# Replacing side chains in a minibinder for holo-[acyl-carrier-protein] synthase

The target is bacterial holo-[acyl-carrier-protein] synthase.

Target sequence: MIFGIGVDIVKISRIKNMKSCDKFAKKILSDKELSNFNELDENSKISYLSKQFAAKEAFSKAFGTGISGDVRLKEIRILRNENGKPYMHAGKVLKKHMDNLGIREAHVSLSDEDNYVIAYALLER

Starting binder sequence: SLEEKLRNYRYAEAYRDLKENEPLIIEVMSKMKGERFIAYLIEFKEYILRNIARDSEAGRRLVAIIEEYLEVAEKRLEEVRRAS

The predicted pose of the binder on its target:
């Protein structure tokens, strides 16, 4: 049963034009995501960060207002499997809240082109 | 029930998010280049469609808009495959 659906759109130039993308990355990325980010070339860094931010925002919307305060951007971790397919891995705090709400699965889809990223998030009971 | 009302409220919120951004969502889907990622998007939308409760107006609206976006994504996948 679907608990929530979220969508977010990020204009890539918003990320590209930041004073310091590295500071923004450190602010929103978990340690594992930041490690992945730091290995990328500069153009790939902007694309990656845009995707991570859009996905984290989409999940925040899918959780809704009832989970504010316990949902943090670092706790919503967007990883890739061997085939490059994105998935969400919850940090410890977020996992506890998901368990309390009976949320058993999270799904993410990322769509992008030169100017924009769209993220969809699905939470399932 | 309360659970049905909360679910329908979340469906209505999702519909609003999609509808408010519809032109941009359609534009981005129409410009995607990665065949593999277009296929993942289609799988994701199909999964949603299989799991939406349709006994409310909120659920039916959400189904309708996701079906529209699925058609756009399927057309784009065909275009990318034909060009390869």
């Amino acid at each position: 049963m679907i608990f929530g659906i979220g969508v977010d759109i990020v204009k890539i130039s918003r990320i590209k034009n930041m004073k310091s993308c590295d500071k923004f990355a450190k602010k929103i990325l978990s340690d594992k995501e930041l490690s992945n980010f730091n290995e990328l070339d500069e153009n790939s860094k902007i694309s990656y960060l845009s995707k991570q931010f859009a996905a984290k925002e989409a999940f925040s919307k899918a959780f809704g207002t009832g989970i504010s305060g316990d949902v943090r951007l670092k706790e919503i971790r967007i990883l890739r499997n061997e085939n490059g397919k994105p998935y969400m891995h919850a940090g410890k705090v977020l996992k506890k809240h998901m368990d309390n709400l009976g949320i058993r699965e999270a799904h993410v889809s990322l769509s992008d082109e030169d100017n924009y990223v769209i993220a969809y998030a699905l939470l399932e009971r | 029930s309360l659970e049905e009302k909360l679910r329908n409220y979340r469906y209505a919120e999702a519909y609003r998010d999609l509808k408010e951004n519809e032109p941009l969502i359609i534009e981005v889907m129409s410009k995607m280049k990665g065949e593999r990622f277009i296929a993942y998007l289609i799988e994701f939308k199909e999964y949603i469609l299989r799991n939406i409760a349709r006994d409310s107006e909120a659920g039916r609206r959400l189904v309708a808009i996701i079906e529209e976006y699925l058609e756009v994504a399927e057309k784009r996948l065909e275009e990318v495959r034909r060009a390869s």

All structures and binding effects described here are computed, not measured.

## 1. Ala14 to Met

Would Ala14 to Met, in helix 1, be a step backward for this binder?

Prediction: Yes, binding worsens greatly. Alanine rests against target Ile5. Methionine also reaches target Gly4, but the binder shifts, and its Tyr11, Leu18 and Asn21 lose contacts. The long side chain may not fit the original arrangement.

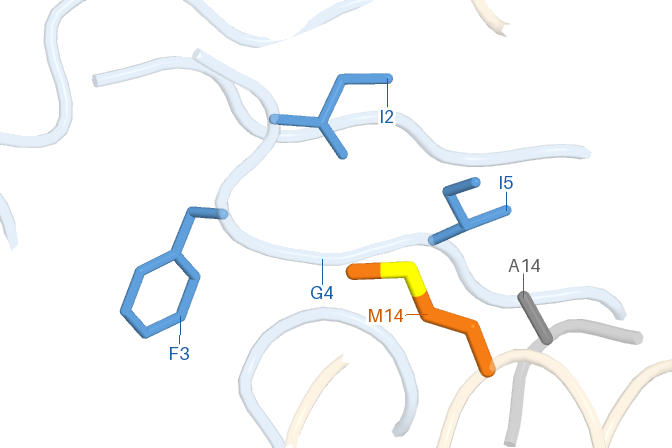
Ala14 to Met, with the old side chain gray, the new one orange and target Ile2, Phe3, Gly4 and Ile5 blue. Throughout, dashed lines are the polar contacts of just the one model drawn; the discussion ignores those that don't recur across predictions.

## 2. Leu24 to Ile

What happens to affinity when Leu24 to Ile is introduced into the binder's first helix?

Prediction: Affinity rises, and this mutant becomes the current lead. Both side chains lie against target Ile9 and Tyr116, so the contacts alone do not explain the gain.

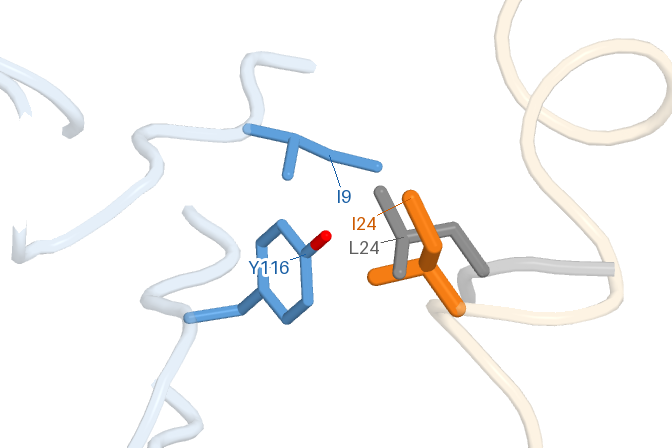
Leu24 to Ile beside target Ile9 and Tyr116.

## 3. Arg10 to Val and Leu62 to Phe

Is it true that Arg10 to Val in helix 1, with Leu62 to Phe in helix 3, would leave binding unaffected?

Prediction: No, binding would drop sharply. Valine touches target Gly4 but cannot make arginine's hydrogen bond to the target's Phe3 backbone. Phenylalanine presses on target Ile5, which leucine only grazed, while binder Ala14 loses touch with it. Either replacement could be responsible.

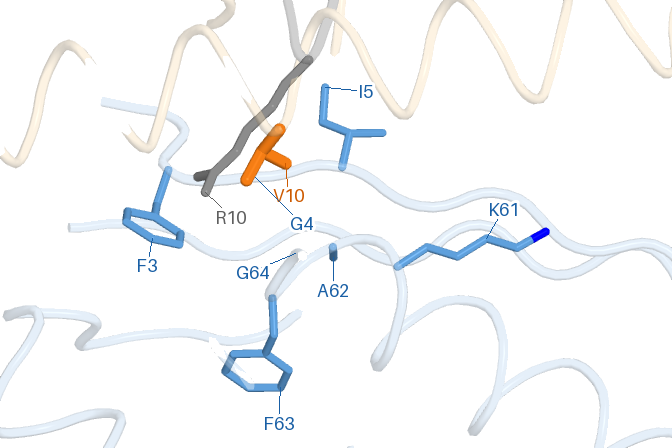
Arg10 to Val near target Phe3, Gly4 and Ala62.

## 4. Phe44 to Val and Leu62 to Lys

Could Phe44 to Val in helix 2, with Leu62 to Lys in helix 3, give the binder a tighter hold?

Prediction: No, a much looser hold, and the complex cannot be modelled reliably. In the current lead, Phe44 spreads across target His107, Val108, Ser109, Tyr120 and Leu122. Valine is probably too small for that surface, though a lysine near hydrophobic target Ile5 may also hurt.

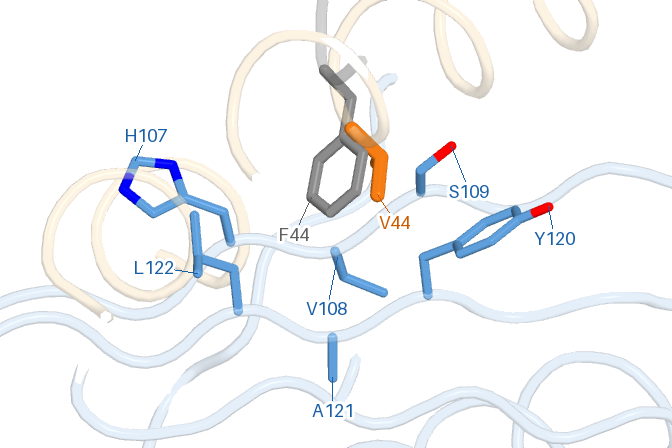
Phe44 to Val, laid onto the earlier pose, with target His107, Ser109, Tyr120 and Leu122.

## 5. Val28 to Met

Would Val28 to Met, in helix 1, be a step backward?

Prediction: Yes, binding worsens. Valine nestles among target Ser111, Asp112, Glu113, Tyr116 and Ile118. Methionine trades target Ser111 for Val117, and although new contacts form elsewhere, binder Ile24, Lys31 and Met32 lose packing. The extra length seems to unsettle its neighbors.

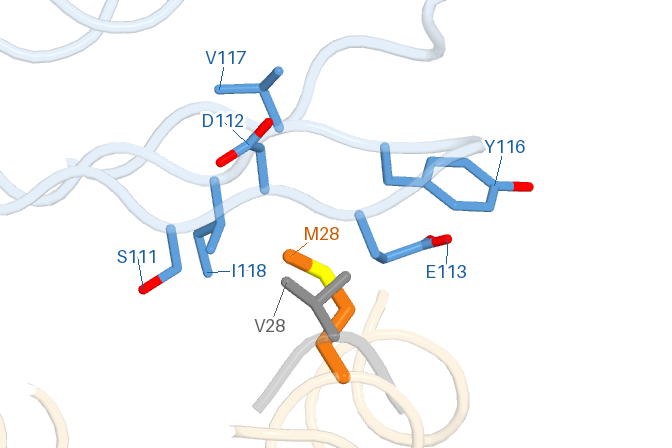
Val28 to Met among target Ser111, Glu113, Tyr116, Val117 and Ile118.

## 6. Leu18 to Phe and Phe37 to Leu

What happens to affinity when Leu18 to Phe in helix 1 and Phe37 to Leu in helix 2 are introduced together?

Prediction: Affinity falls steeply, and no dependable binding arrangement emerges. In the current lead, Leu18 meets target Val7 and Tyr120, and Phe37 meets target Gly84. A ring at position 18 might crowd the interface, but the two effects cannot be separated.

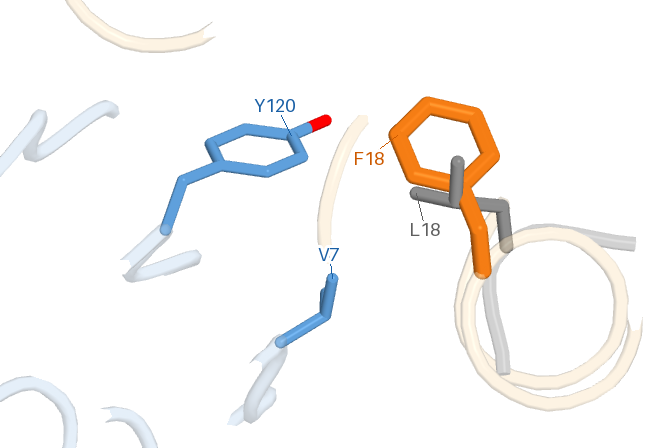
Leu18 to Phe, overlaid on the earlier pose, with target Val7 and Tyr120.

## 7. Phe37 to Thr

Is it true that Phe37 to Thr would leave binding unaffected?

Prediction: No, binding would rise, making this the current lead. The ring's contact with target Gly84 gives way to a faint touch on target Leu110, and binder Lys45 loses its hydrogen bond to target Tyr120. These changes do not explain the gain, though a small polar residue may sit more easily here.

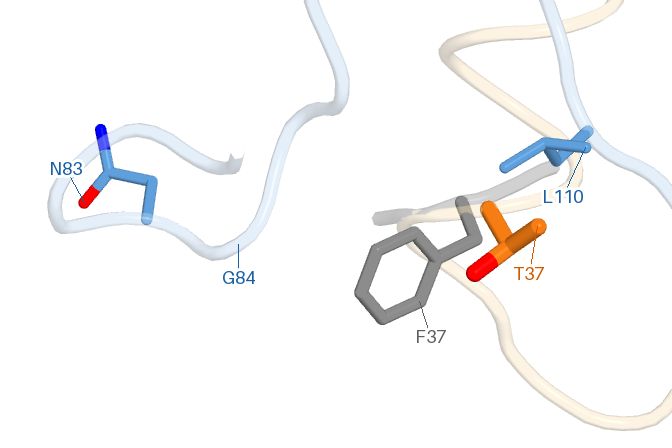
Phe37 to Thr near target Asn83, Gly84 and Leu110.

## 8. Arg10 to Val and Glu43 to His

Could Arg10 to Val, paired with Glu43 to His in helix 2, tighten the binder's hold?

Prediction: No, the hold is far looser, and the binder's placement is uncertain. The replacements remove the side chains that hydrogen-bond to the target's Phe3 backbone and form a salt bridge with its Lys85. Both losses plausibly contribute.

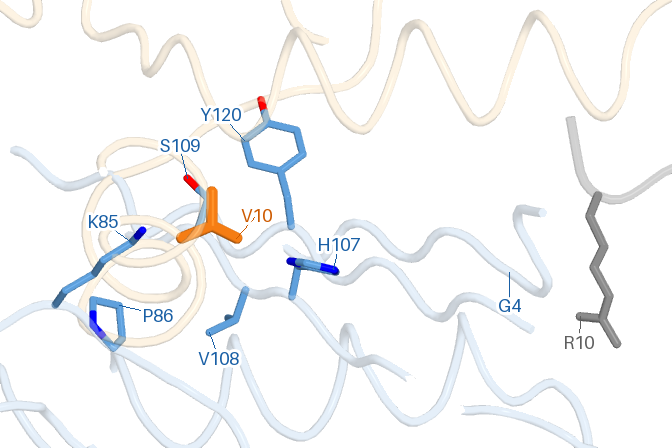
Arg10 to Val, placed on the earlier pose, with target residues including Gly4, Lys85 and His107.

## 9. Arg10 to Phe

Would Arg10 to Phe alone set this binder back?

Prediction: Yes, binding worsens. The ring lies against target Phe3 and Gly4 but cannot hydrogen-bond to the backbone as arginine does. Packing alone appears to be an inadequate substitute.

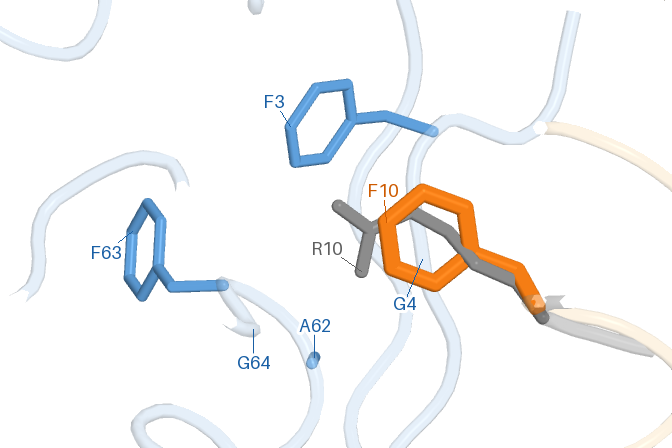
Arg10 to Phe beside target Phe3, Gly4 and Ala62.

## 10. Phe44 to Ser

What happens to affinity when Phe44 to Ser is introduced into the binder?

Prediction: Affinity falls a long way. Of the broad target patch under the ring, serine reaches only Ser109. With no second replacement involved, this suggests that the large hydrophobic side chain anchors helix 2.

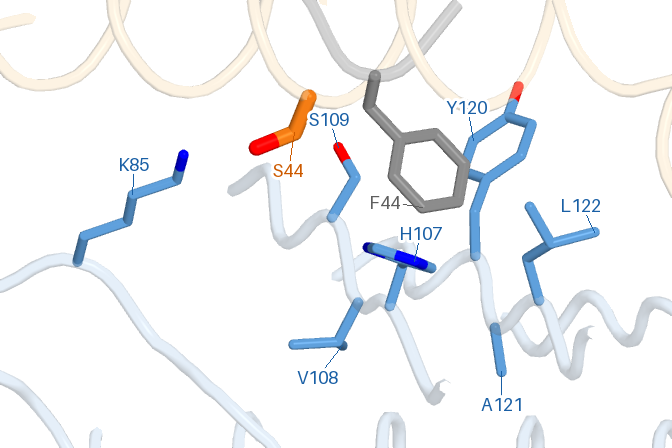
Phe44 to Ser over target His107, Ser109, Tyr120 and Leu122.

## 11. Leu18 to Val and Met32 to Arg

Is it true that Leu18 to Val, with Met32 to Arg in the loop after helix 1, would leave binding unaffected?

Prediction: No, binding would drop. Valine keeps contact with target Val7 and adds Tyr120. Arginine swaps packing on target Ser111 for a salt bridge and backbone hydrogen bond with target Asp112. Meanwhile binder Ile24, Val28 and Arg36 lose contacts, which may outweigh the new bonds.

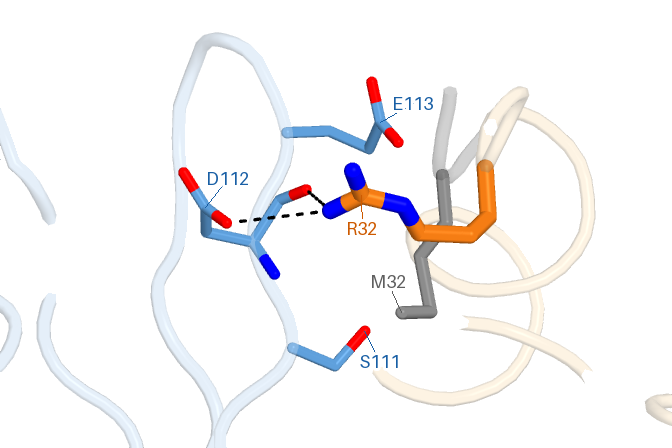
Met32 to Arg beside target Ser111, Asp112 and Glu113.

## 12. Ile25 to Phe

Could Ile25 to Phe, in helix 1, give the binder a tighter hold?

Prediction: No, a looser hold. Isoleucine touches target Ile118, and the ring extends to target Val7, Ile9 and Tyr120 as well. However, binder Glu43 loses its salt bridge to target Lys85, so the added bulk may disturb how the helices sit.

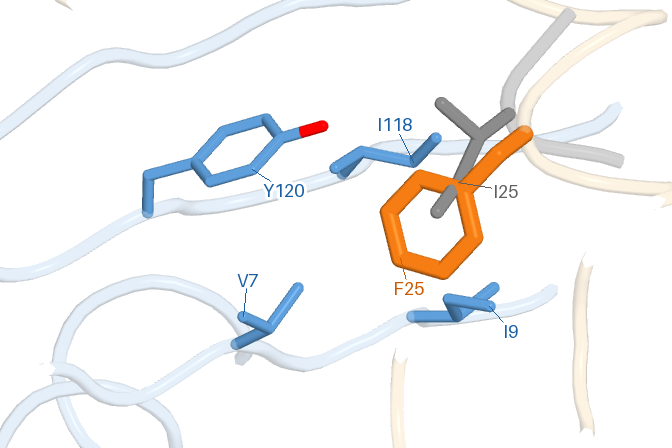
Ile25 to Phe among target Val7, Ile9, Ile118 and Tyr120.

## 13. Met32 to Ser

Would Met32 to Ser be a step backward for this binder?

Prediction: Yes, binding worsens. Methionine reaches from the loop to rest on target Ser111, whereas serine only brushes that residue and its neighbor Asp112. Serine is probably too short to preserve the packing.

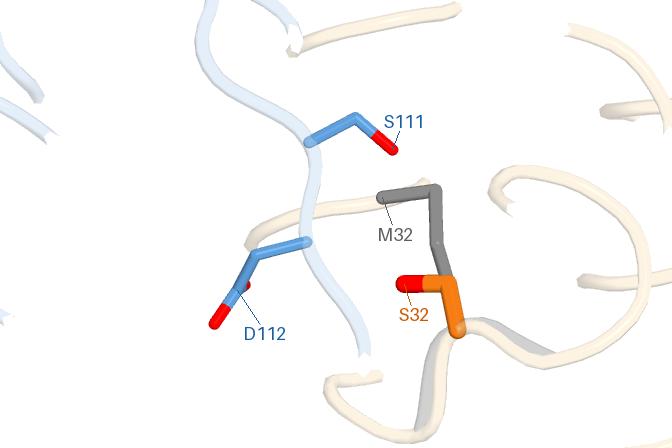
Met32 to Ser near target Ser111 and Asp112.

## 14. Ala14 to Val and Ile48 to Leu

What happens to affinity when Ala14 to Val in helix 1 joins Ile48 to Leu in helix 2?

Prediction: Affinity rises, and both replacements enter the current lead. Valine keeps the contact with target Ile5. Leucine settles against target Ile5 and Leu122, whereas isoleucine only skimmed Ile2 and Leu122, and binder Lys45 regains its hydrogen bond. The pair may fill this hydrophobic patch more snugly, but neither can be credited alone.

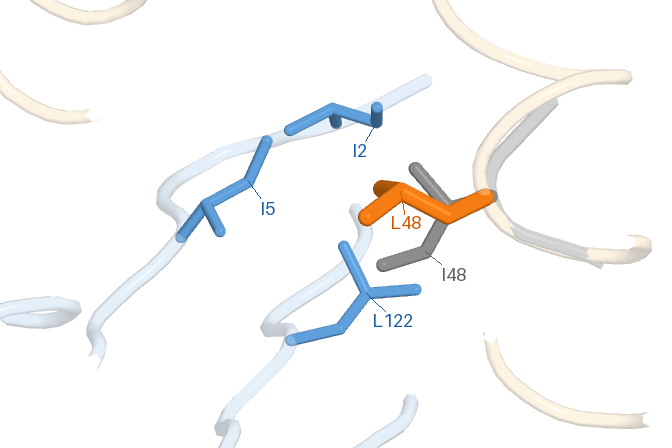
Ile48 to Leu beside target Ile2, Ile5 and Leu122.

## 15. Ile24 to Met and Leu48 to Tyr

Is it true that Ile24 to Met with Leu48 to Tyr would leave binding unaffected?

Prediction: No, binding would drop greatly. Methionine still meets target Ile9 and Tyr116. Tyrosine keeps target Ile5 but exchanges Leu122 for Ile2. Its bulky, polar-tipped ring may suit this patch poorly, although methionine could share the blame.

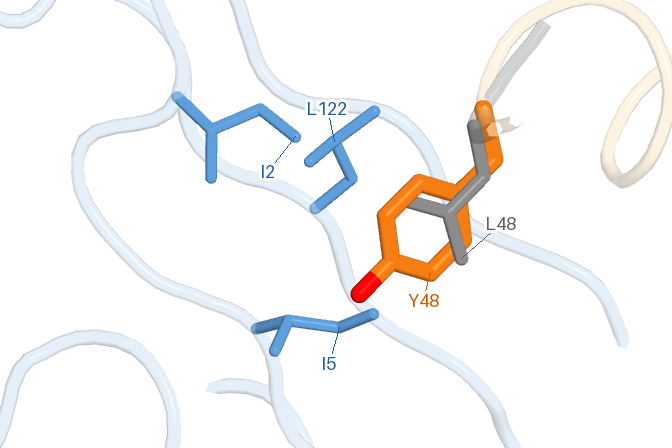
Leu48 to Tyr beside target Ile2, Ile5 and Leu122.

## 16. Tyr40 to Lys and Tyr47 to Leu

Could Tyr40 to Lys and Tyr47 to Leu, both in helix 2, tighten the hold?

Prediction: No, the hold loosens. Tyr40 leans on target Lys85, while the new lysine finds no lasting partner, perhaps because like charges repel. Leucine retains target His107 and Leu122 but lacks the hydroxyl that hydrogen-bonds to target Glu124. Binder Glu43 also loses its salt bridge, so several causes are possible.

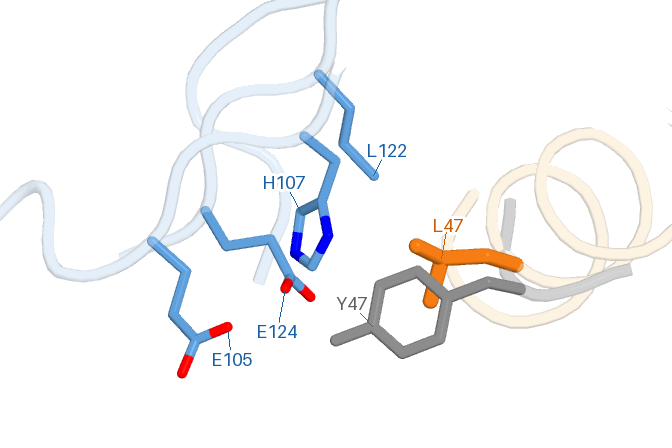
Tyr47 to Leu near target Glu105, His107, Leu122 and Glu124.

## 17. Glu43 to Lys

Would Glu43 to Lys be a step backward?

Prediction: Yes, binding worsens. Reversing the charge removes the salt bridge to target Lys85, and the new lysine makes no consistent target contact. An acidic side chain appears to suit this position.

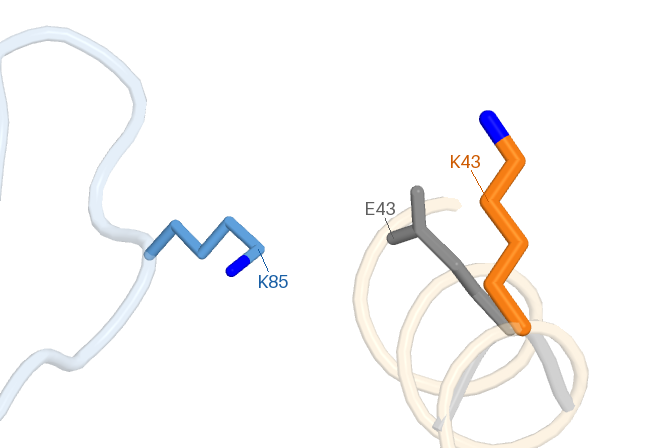
Glu43 to Lys near target Lys85.

## 18. Lys45 to Asn

What happens to affinity when Lys45 to Asn is introduced into helix 2?

Prediction: Affinity holds about steady, and the current lead is kept. The shorter asparagine loses the hydrogen bond to target Tyr120, but binder Met29 now touches that ring and binder Lys33 pairs with target Asp114. The bond seems either minor or readily compensated.

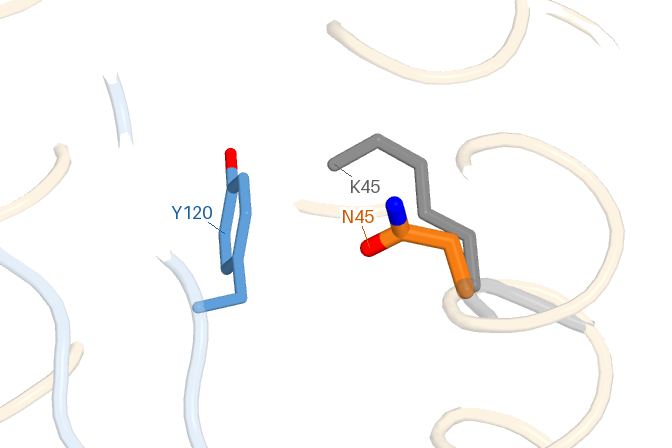
Lys45 to Asn beside target Tyr120.

## 19. Lys31 to Tyr and Arg36 to Tyr

Is it true that Lys31 to Tyr in helix 1, with Arg36 to Tyr in helix 2, would leave binding unaffected?

Prediction: No, binding would drop sharply, with no trustworthy model of the complex. In the current lead, Lys31 lies against target Glu113 and Arg36 grazes target Asn83. Rigid rings may fit worse than these flexible, positive side chains, but the cause is unresolved.

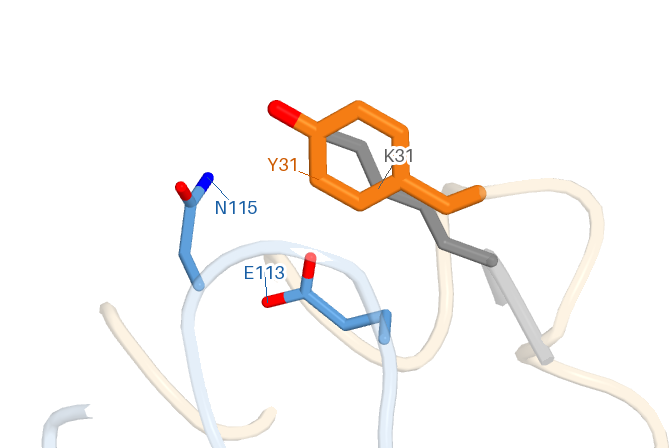
Lys31 to Tyr, superimposed on the earlier pose, with target Glu113 and Asn115.

## What this target wants from a binder

The best design carries Ala14 to Val, Leu24 to Ile, Phe37 to Thr and Ile48 to Leu. It is predicted to bind far better than the starting design, and its interface is modelled with confidence.

Final binder sequence: SLEEKLRNYRYAEVYRDLKENEPIIIEVMSKMKGERTIAYLIEFKEYLLRNIARDSEAGRRLVAIIEEYLEVAEKRLEEVRRAS

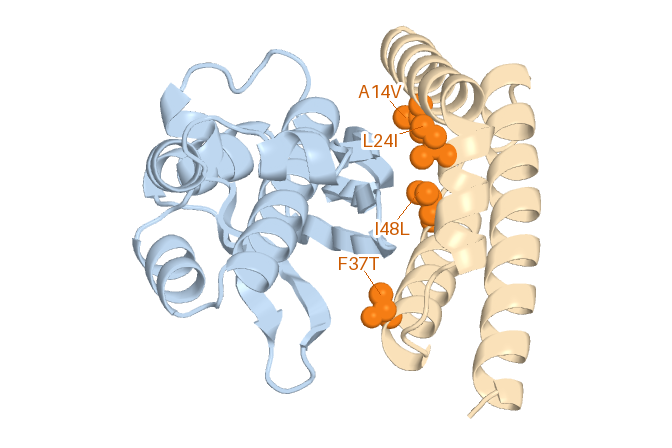
The final complex, with the target pale blue, the binder pale orange and side chains that differ from the start as orange spheres.

The predictions favor two helices laying closely fitted hydrophobic side chains across the target's strands. Binder position 44 suits a large ring such as Phe, spanning target His107, Tyr120 and Leu122. Around it, modest aliphatic binder residues fare best: Val14 together with Leu48 at target Ile5, and Ile24, Ile25 and Val28 along target Ile9, Tyr116 and Ile118. Met is favored at binder position 32, reaching target Ser111, and Thr is preferred to Phe at position 37.

Among polar contacts, the predictions favor binder Arg10 bonding to the target's Phe3 backbone and binder Glu43 pairing with target Lys85. The binder's Tyr40 with Tyr47, and Lys31 with Arg36, also look worth keeping, though they were changed only in pairs. Its Lys45 tolerates Asn.

The changes to avoid in the binder are shrinking position 44 or 32, reversing the charge at 43, and putting bulky or long side chains at 14, 25 or 28. Against this target, reaching more residues does not reliably improve predicted binding.